Mutations in a minibinder against an mRNA interferase

The binder covered a largely hydrophobic surface of an mRNA interferase, formed by two helical segments, neighbouring strands and loops, and the C-terminal tail. All structures and changes in binding described here were predicted by computer, and none was measured experimentally.

Target sequence: MVKKEVQRFEIWLVQLDPTQGSEIKKTRPCVVVSPDEMAALKTAIVAPMTSKGFSYPTRVQYTFQGKKGLILLDQLRAVDKSRLIQKLGVISQNSQIKITNCLQELFAY

Starting binder, 78 residues: MVKISKKERKELRKEFEKMVKEFREDAKKVGVKFTEKMAKMIAATVLVAQLAKGLKPKDLEAFKKELEELMKELGVIN

Folding the sequences together gives this model.
């Protein structure tokens, strides 16, 4: 079986496990935010994407394939790469910069 | 809202240590460099993101202060 290559800032359809007590979520678009140092690991860090929800400082607005929504950086998930079902594309550079800035803001102490 | 209880800190430490261990074991299995420092930084990123769920702009400064105390306890920063 050929191993998937997963790169940072790619958008994938991901089977999100509704961990005990969570909403039932089968699949959802997510952006990969894990750094390149994790490229060989079986785990990737992803941020869910949604068309609904409140705009908070930890959420980045995006437009992808003509649809608007939010990247939920306050709901990062560590998932096994086997849960990444299908690559949908790559987010824009503007969104990549916003994601990086947001993550740095949380850790800039 | 931004205050982290003693119970929450205990659970966060368990989750943090589990993630660090899993990342390092994964790296060892595939034979790649992945330092303890890198594992801790990535695990902390995931935890901080989860703690920031629904964080409003007005609470950002208090959150950062509470977070700094937590990260010192976890050994991520001095």
């Amino acid at each position: 079986m050929v191993k998937k290559e997963v790169q940072r800032f790619e958008i994938w359809l991901v089977q999100l496990d509704p961990t005990q007590g969570s909403e039932i979520k089968k699949t959802r678009p997510c952006v990969v935010v894990s750094p390149d140092e994790m490229a060989a690991l079986k785990t990737a860090i992803v941020a869910p994407m949604t068309s609904k929800g409140f705009s908070y400082p930890t959420r980045v607005q995006y437009t992808f394939q003509g649809k608007k929504g939010l990247i939920l950086l306050d709901q990062l998930r560590a998932v096994d790469k086997s849960r990444l079902i299908q690559k949908l594309g790559v987010i824009s550079q503007n969104s990549q910069i916003k994601i990086t800035n947001c993550l740095q803001e949380l850790f800039a102490y | 809202m931004v205050k982290i209880s003693k119970k929450e800190r205990k659970e966060l430490r368990k989750e943090f240590e589990k993630m660090v261990k899993e990342f390092r074991e994964d790296a060892k299995k595939v034979g790649v460099k992945f330092t303890e420092k890198m594992a801790k930084m990535i695990a902390a990123t995931v935890l901080v993101a989860q703690l920031a769920k629904g964080l409003k702009p007005k609470d950002l400064e208090a959150f950062k202060k509470e977070l700094e105390e937590l990260m010192k306890e976890l050994g991520v920063i001095n």

The binder's first helix and the following loop lay against target Glu37, Met38 and Leu41 to Thr43. Its second helix crossed target Ile45, Leu76, Leu106 and Phe107. The next loop met target Tyr56 and Asp74, and the third helix reached target Pro57, Glu105 and Tyr109. Each trial mutated the best binder so far, the incumbent, and was compared with it.

Trial 1. Glycine 54, in the loop after the second helix, was mutated to tyrosine. Its backbone had hydrogen-bonded to target Asp74. The predicted effect was negative. Tyr54 found no stable partner, and nearby binder residues lost contact with target Tyr56 and Pro57. Glycine permits backbone angles that other residues disfavor, so the mutation probably disturbed the shape of the loop.

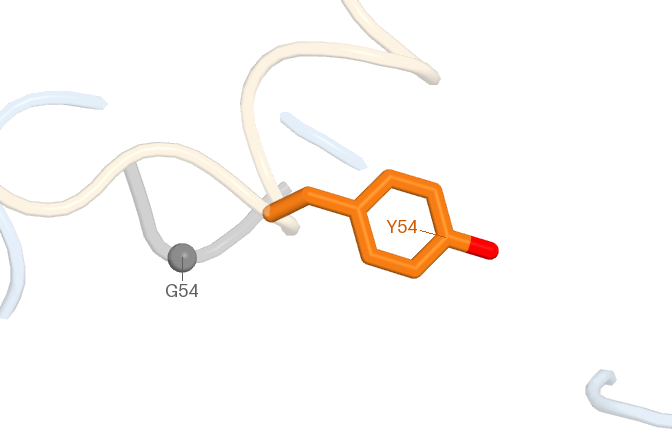
Glycine 54 to tyrosine, with the old binder laid onto the new pose and no target residue near enough to draw; close-ups show old side chains gray, new ones orange and target residues blue. Only one of the repeated predictions is pictured each time, with dashes for its possible hydrogen bonds; some don't hold up in repeat predictions, and the text doesn't count them.

Trial 2. Alanine 49, which rested against target Leu76 from the second helix, was changed to valine. Predicted binding was much weaker. The variant could not be placed reliably on the target, leaving no contacts to interpret. Valine branches immediately beside the backbone, which may have crowded this site or strained the helix.

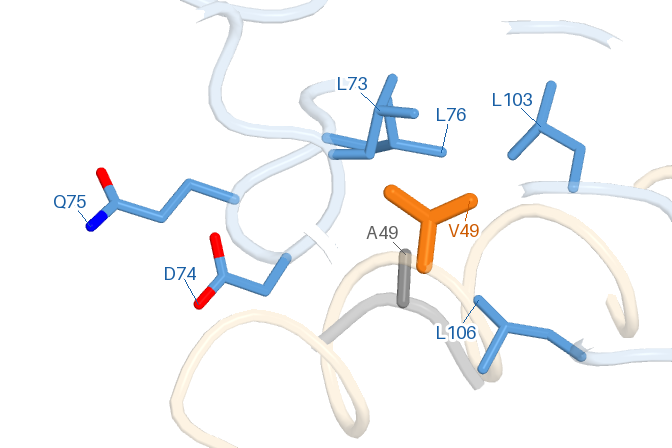
Alanine 49 to valine, laid onto the earlier pose, near target Leu73, Asp74, Leu76 and Leu106.

Trial 3. In the first helix, phenylalanine 23 to tryptophan replaced a ring that touched target Met38 and Thr43. The variant was predicted to bind more tightly and became the incumbent. Trp23 kept those contacts, reached target Ile45 and hydrogen-bonded to target Thr43. The larger indole, with its NH donor, probably suited this mixture of hydrophobic and polar groups.

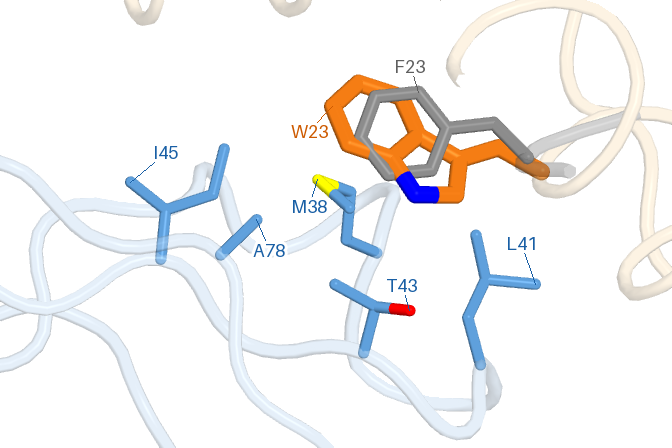
Phenylalanine 23 to tryptophan, with target Met38, Thr43 and Ile45.

Trial 4. Methionine 41 to valine and valine 46 to phenylalanine were combined in the second helix. The old residues had touched target Tyr109 and Ile45, respectively. The pair was expected to hurt binding and was dropped. Phe46 spread across target Ile45, Leu76, Arg77 and Ala78, whereas Val41 made no persistent contact. Either the lost reach of methionine or the bulk of the new ring could have been responsible.

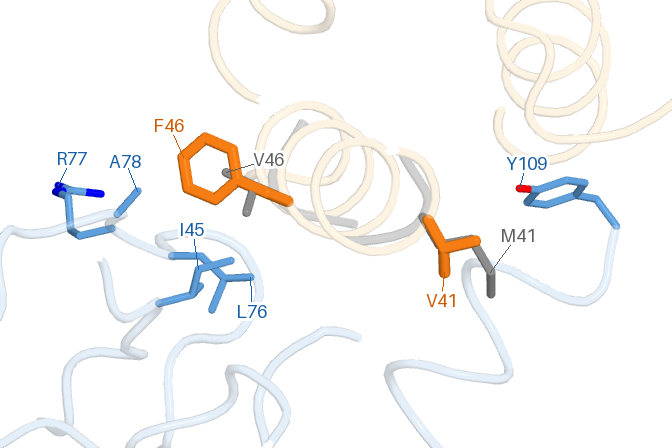
Valine 46 to phenylalanine and methionine 41 to valine, with target Ile45, Leu76 and Tyr109.

Trial 5. Tryptophan 23 to leucine was paired with valine 48 to isoleucine in the second helix. Trp23 had engaged target Met38, Thr43 and Ile45, and Val48 had touched target Phe107. Predicted binding was weaker. Ile48 kept the same partner, but Leu23 touched only target Thr43, without the hydrogen bond. Binder Asp26 gained hydrogen bonds to that threonine. Losing the broad indole was the likelier cause, although the mutations were not tested separately.

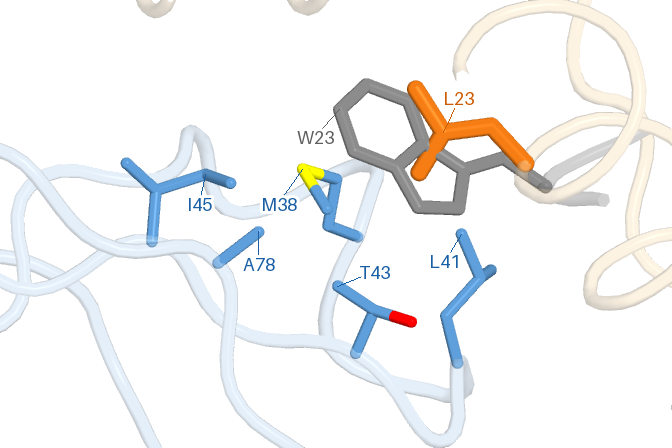
Tryptophan 23 to leucine, with target Met38, Thr43 and Ile45.

Trial 6. Alanine 49, still against target Leu76, was mutated to arginine. The predicted effect was strongly negative, and no dependable binding arrangement emerged. The surrounding target side chains were mostly hydrophobic, so a plausible reason was the cost of burying a charge among them.

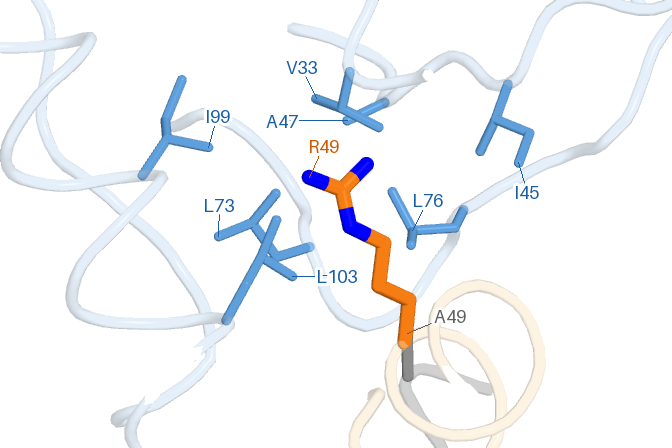
Alanine 49 to arginine, laid onto the earlier pose, near target Ile45, Leu73, Leu76 and Leu103.

Trial 7. Isoleucine 42 to valine shortened a second-helix side chain that lay against target Pro35 and Met38. The mutation was expected to help and was carried forward. Val42 retained those partners and added target Ile45. Elsewhere, binder Ala49 met target Asp74, binder Leu55 met target Thr58, and binder Met38 traded target Glu37 for Pro35, while a contact with target Ala40 disappeared. Removing one carbon may have let the helix settle closer.

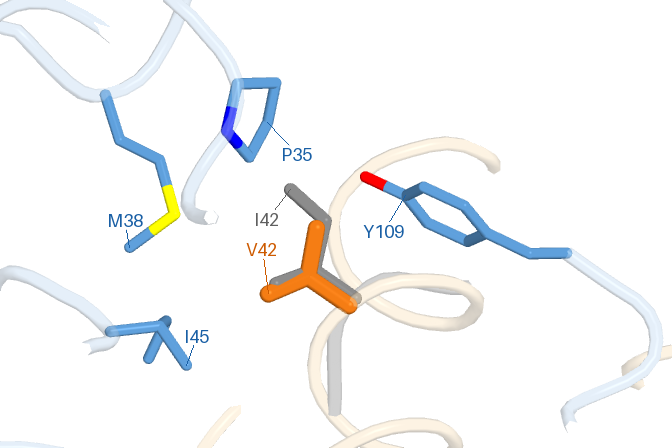
Isoleucine 42 to valine, with target Pro35, Met38, Ile45 and Tyr109.

Trial 8. Valine 42 to isoleucine was combined with proline 57 to isoleucine at the start of the third helix. Val42 had touched target Pro35, Met38 and Ile45, and binder Pro57 had faced the target's own Pro57. The pair was predicted to be neutral, so the incumbent stayed. Ile42 lost target Ile45, while Ile57 kept the proline contact. Since valine had been favored at position 42, Ile57 may have offset the reversal, but its contacts did not show how.

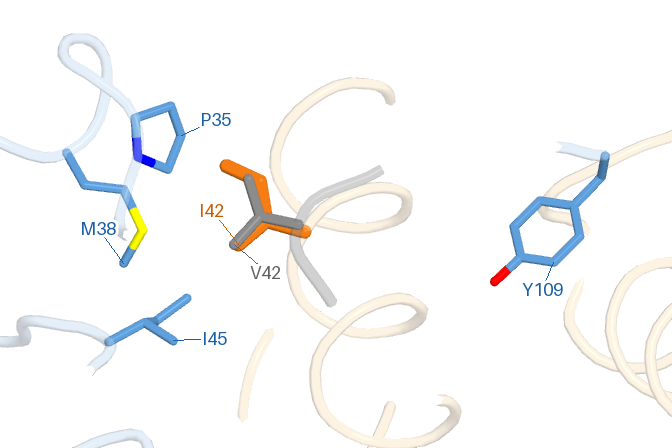
Valine 42 to isoleucine, with target Pro35, Met38 and Ile45.

Trial 9. Threonine 45 to phenylalanine in the second helix accompanied lysine 64 to tyrosine in the third. Thr45 had touched target Phe107, and Lys64 had formed a salt bridge with target Glu105. This variant was predicted to bind more weakly. Phe45 contacted target Leu103 and Phe107, and Tyr64 lay against target Leu106 and Tyr109. The added packing may not have repaid the lost salt bridge, though crowding by Phe45 was also possible.

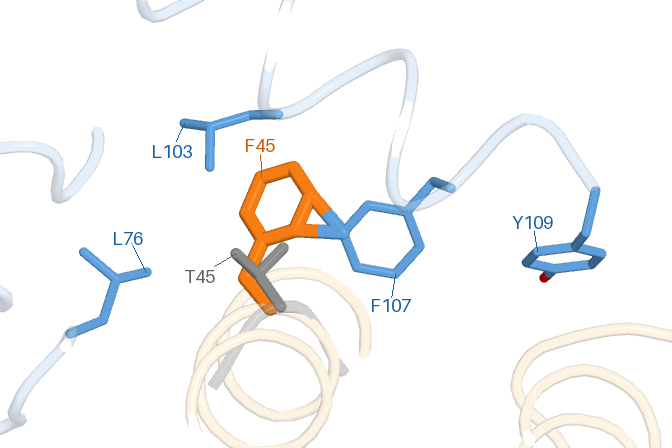
Threonine 45 to phenylalanine, with target Leu76, Leu103, Phe107 and Tyr109.

Trial 10. Valine 48, in contact with target Phe107, was mutated to serine. Predicted binding was essentially unchanged, and valine was retained. Ser48 had no lasting contact with the target, while binder Ile77 picked up target Tyr109. The valine contact apparently contributed little, or its loss was compensated.

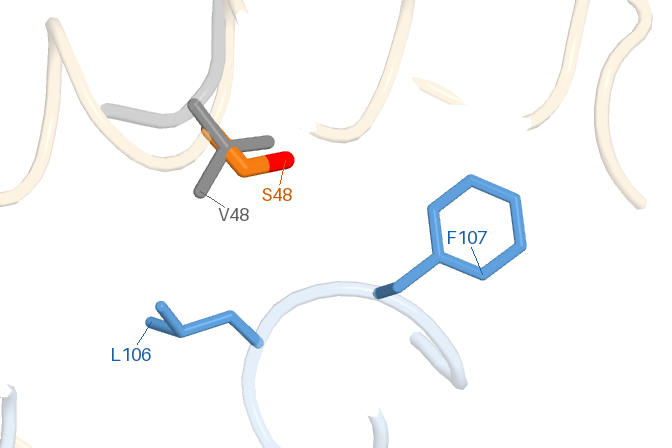
Valine 48 to serine, with target Leu106 and Phe107.

Trial 11. Lysine 64, the salt-bridge partner of target Glu105, was changed to leucine. The mutation was predicted to be deleterious. Leu64 leaned on target Tyr109 instead, and binder Met41 lost its contact with that ring. Together with trial 9, this suggested that a complementary charge was worth more here than hydrophobic packing.

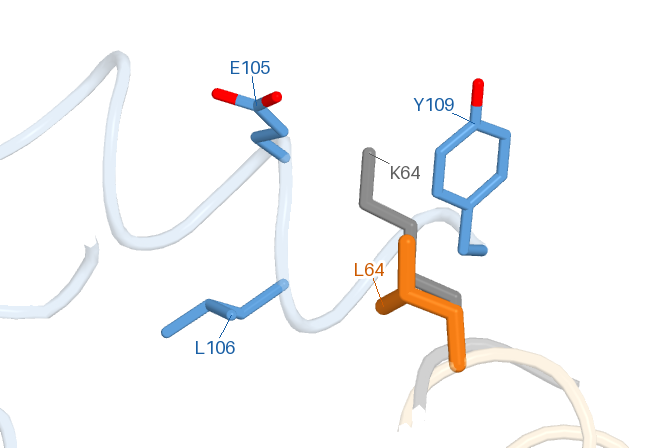
Lysine 64 to leucine, with target Glu105, Leu106 and Tyr109.

Trial 12. Alanine 49, now touching target Asp74 and Leu76, was mutated to phenylalanine. Predicted binding was stronger, and the variant became the incumbent. The ring reached a pocket formed by target Thr58, Leu73, Leu76, Cys102, Leu103 and Leu106, while binder Met41 and Ala44 gained contact with target Phe107. Phenylalanine probably filled hydrophobic space that alanine had left empty, without valine's early branching or arginine's charge.

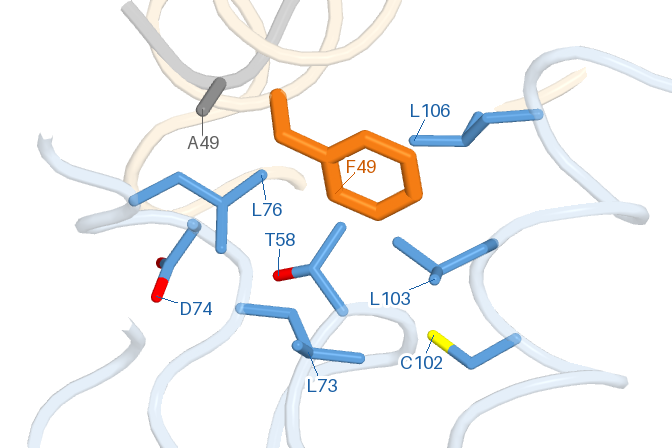
Alanine 49 to phenylalanine, with target Thr58, Leu73, Leu76, Cys102, Leu103 and Leu106.

Trial 13. Lysine 56 to leucine altered a loop residue that lay against target Tyr56. The predicted effect was neutral, and the mutation was not kept. Leu56 touched the same tyrosine, suggesting that this contact did not depend on the lysine's charge.

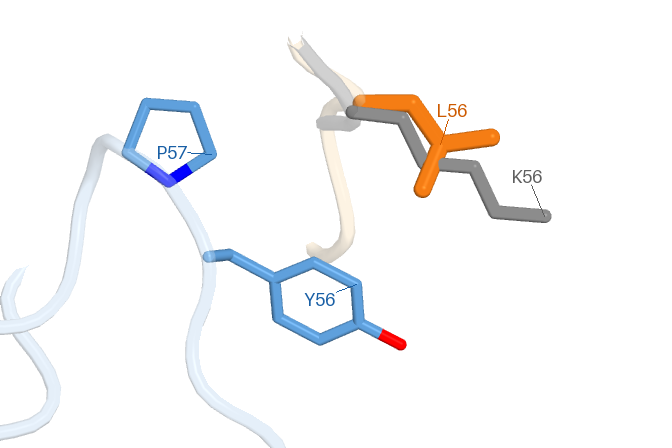
Lysine 56 to leucine, with target Tyr56 and Pro57.

Trial 14. Threonine 45 to isoleucine was tested with proline 57 to glutamate. By then Thr45 only grazed target Leu76, Leu103 and Phe107, while binder Pro57 still met target Pro57. The pair was expected neither to help nor to hurt, and the incumbent stood. Ile45 settled against target Phe107, and Glu57 preserved the proline contact. Both positions seemed tolerant, unless opposing effects had cancelled.

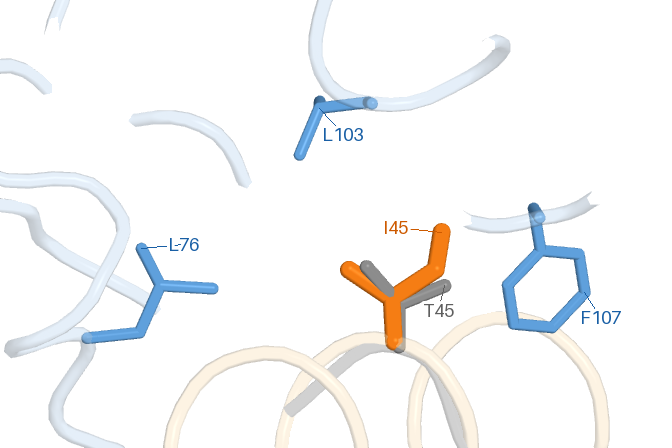
Threonine 45 to isoleucine, with target Leu76, Leu103 and Phe107.

Trial 15. Alanine 52, late in the second helix, was changed to aspartate. It had made only glancing contact with target Thr58, Asp74 and Leu106. The variant was predicted to bind far more weakly. Asp52 hydrogen-bonded to target Thr58 but also sat against target Asp74. Binder Gly54 lost its hydrogen bond, and contacts with target Tyr56 and Pro57 disappeared. Repulsion between the carboxylates probably displaced the loop.

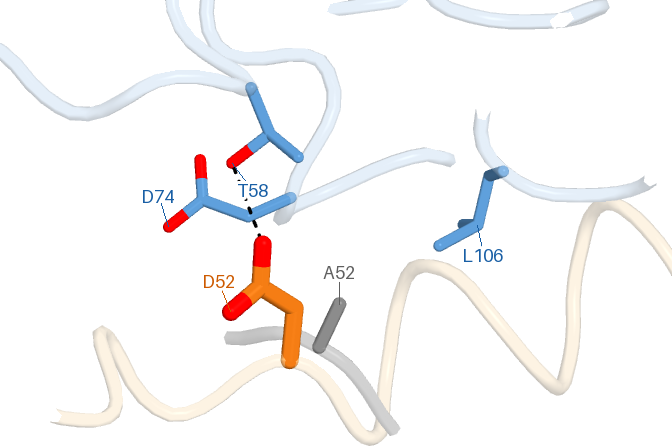
Alanine 52 to aspartate, with target Thr58, Asp74 and Leu106.

Trial 16. Tryptophan 23, which covered target Met38, Thr43 and Ile45, was mutated to histidine. The mutation was predicted to be strongly deleterious. His23 touched only target Thr43, the binder shifted, and its Phe34 came away from target Glu37, Met38 and Leu41. Like leucine, the smaller and more polar imidazole seemed unable to span the patch that held this end of the binder.

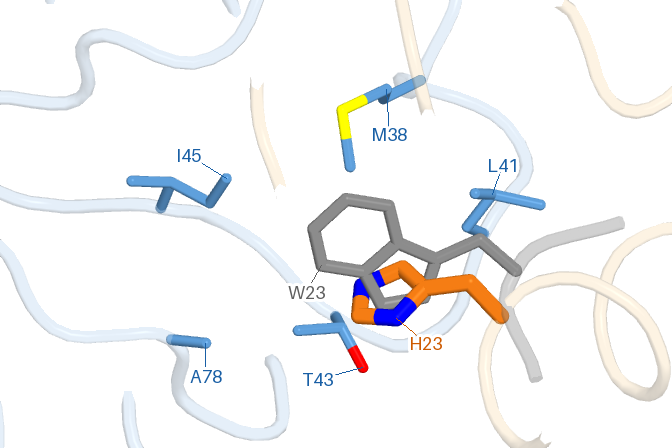
Tryptophan 23 to histidine, with target Met38, Leu41, Thr43 and Ile45.

Trial 17. Aspartate 26 in the first helix was changed to phenylalanine. It had touched target Leu41 and Lys42 and hydrogen-bonded to the latter's backbone. Predicted binding was much weaker, and the placement of the binder was too uncertain to assign contacts. Phenylalanine could not have made that hydrogen bond, and its bulk may also have obstructed the target loop.

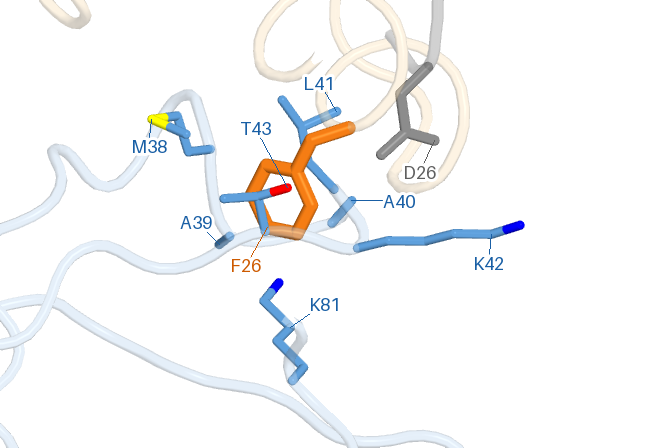
Aspartate 26 to phenylalanine, laid onto the earlier pose, near target Leu41, Lys42 and Thr43.

Trial 18. Lysine 56 to glycine and proline 57 to arginine replaced the residues touching target Tyr56 and Pro57, respectively. The predicted effect was positive, and both mutations entered the incumbent. Gly56 only brushed the target, but Arg57 kept the proline contact and formed a salt bridge with target Glu105. Binder Lys53 also reached target Asp74 and Gln75, although binder Val48 and Phe63 lost some hydrophobic contact. The new charge pair, a more flexible loop, or both could have explained the gain.

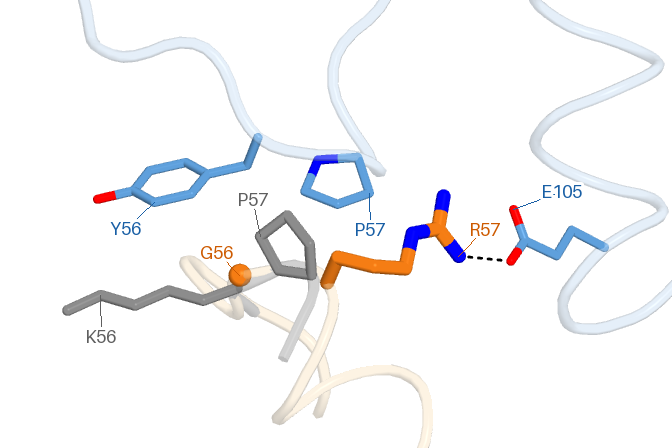
Proline 57 to arginine and lysine 56 to glycine, with target Tyr56, Pro57 and Glu105.

Trial 19. Glycine 54, whose backbone still bonded to target Asp74, was mutated to glutamate. This was expected to hurt binding severely. Glu54 made no sustained contact, and binder Met41, Val42 and Thr45 all lost target Tyr109. As with tyrosine, a side chain probably disrupted the loop conformation, and a negative charge near target Asp74 may have added to the cost.

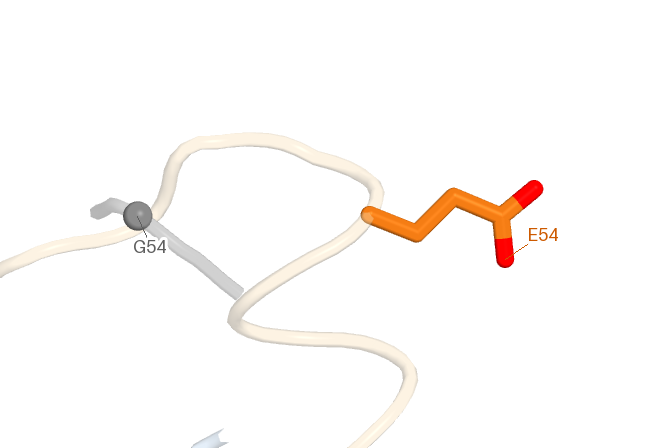
Glycine 54 to glutamate, with the old binder laid onto the new pose and no target residue near enough to draw.

The best design overall came from trial 18 and was predicted to bind far more tightly than the starting binder, with a confidently modelled interface. It carried phenylalanine 23 to tryptophan, isoleucine 42 to valine, alanine 49 to phenylalanine, lysine 56 to glycine and proline 57 to arginine.

Final binder: MVKISKKERKELRKEFEKMVKEWREDAKKVGVKFTEKMAKMVAATVLVFQLAKGLGRKDLEAFKKELEELMKELGVIN

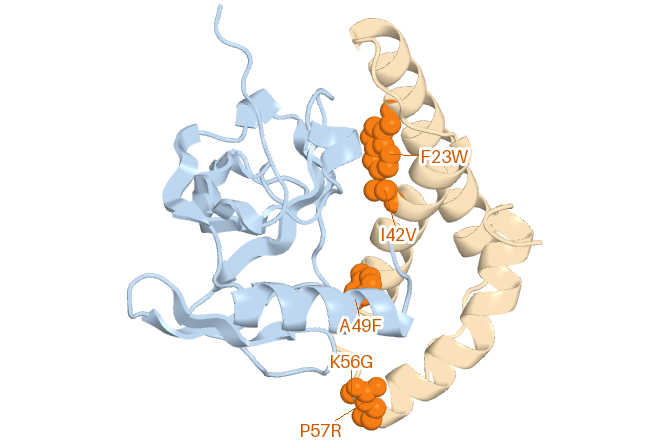
The final complex, with the target pale blue, the binder pale orange and side chains that differ from the start as orange spheres.

Against this target, the predictions favored a binder with two aromatic anchors: tryptophan at position 23 across target Met38, Thr43 and Ile45, and phenylalanine at 49 in the pocket lined by target Leu73, Leu76, Leu103 and Leu106. A compact valine was preferred at binder position 42. The favored polar features were aspartate at 26 for the backbone of target Lys42, glycine at 54 for the backbone hydrogen bond to target Asp74, and positive charge facing target Glu105. That charge came from binder Lys64 and Arg57, the latter tested only together with Gly56.

The predictions disfavored smaller residues at binder position 23, valine or arginine at 49, a bulky hydrophobe at 26, an acid at 52, replacement of Gly54 and loss of the charge at 64. Binder positions 48, 56 and 57 appeared more permissive. Extra packing alone was a poor guide, since variants that gained it while giving up other interactions were sometimes predicted to bind more weakly.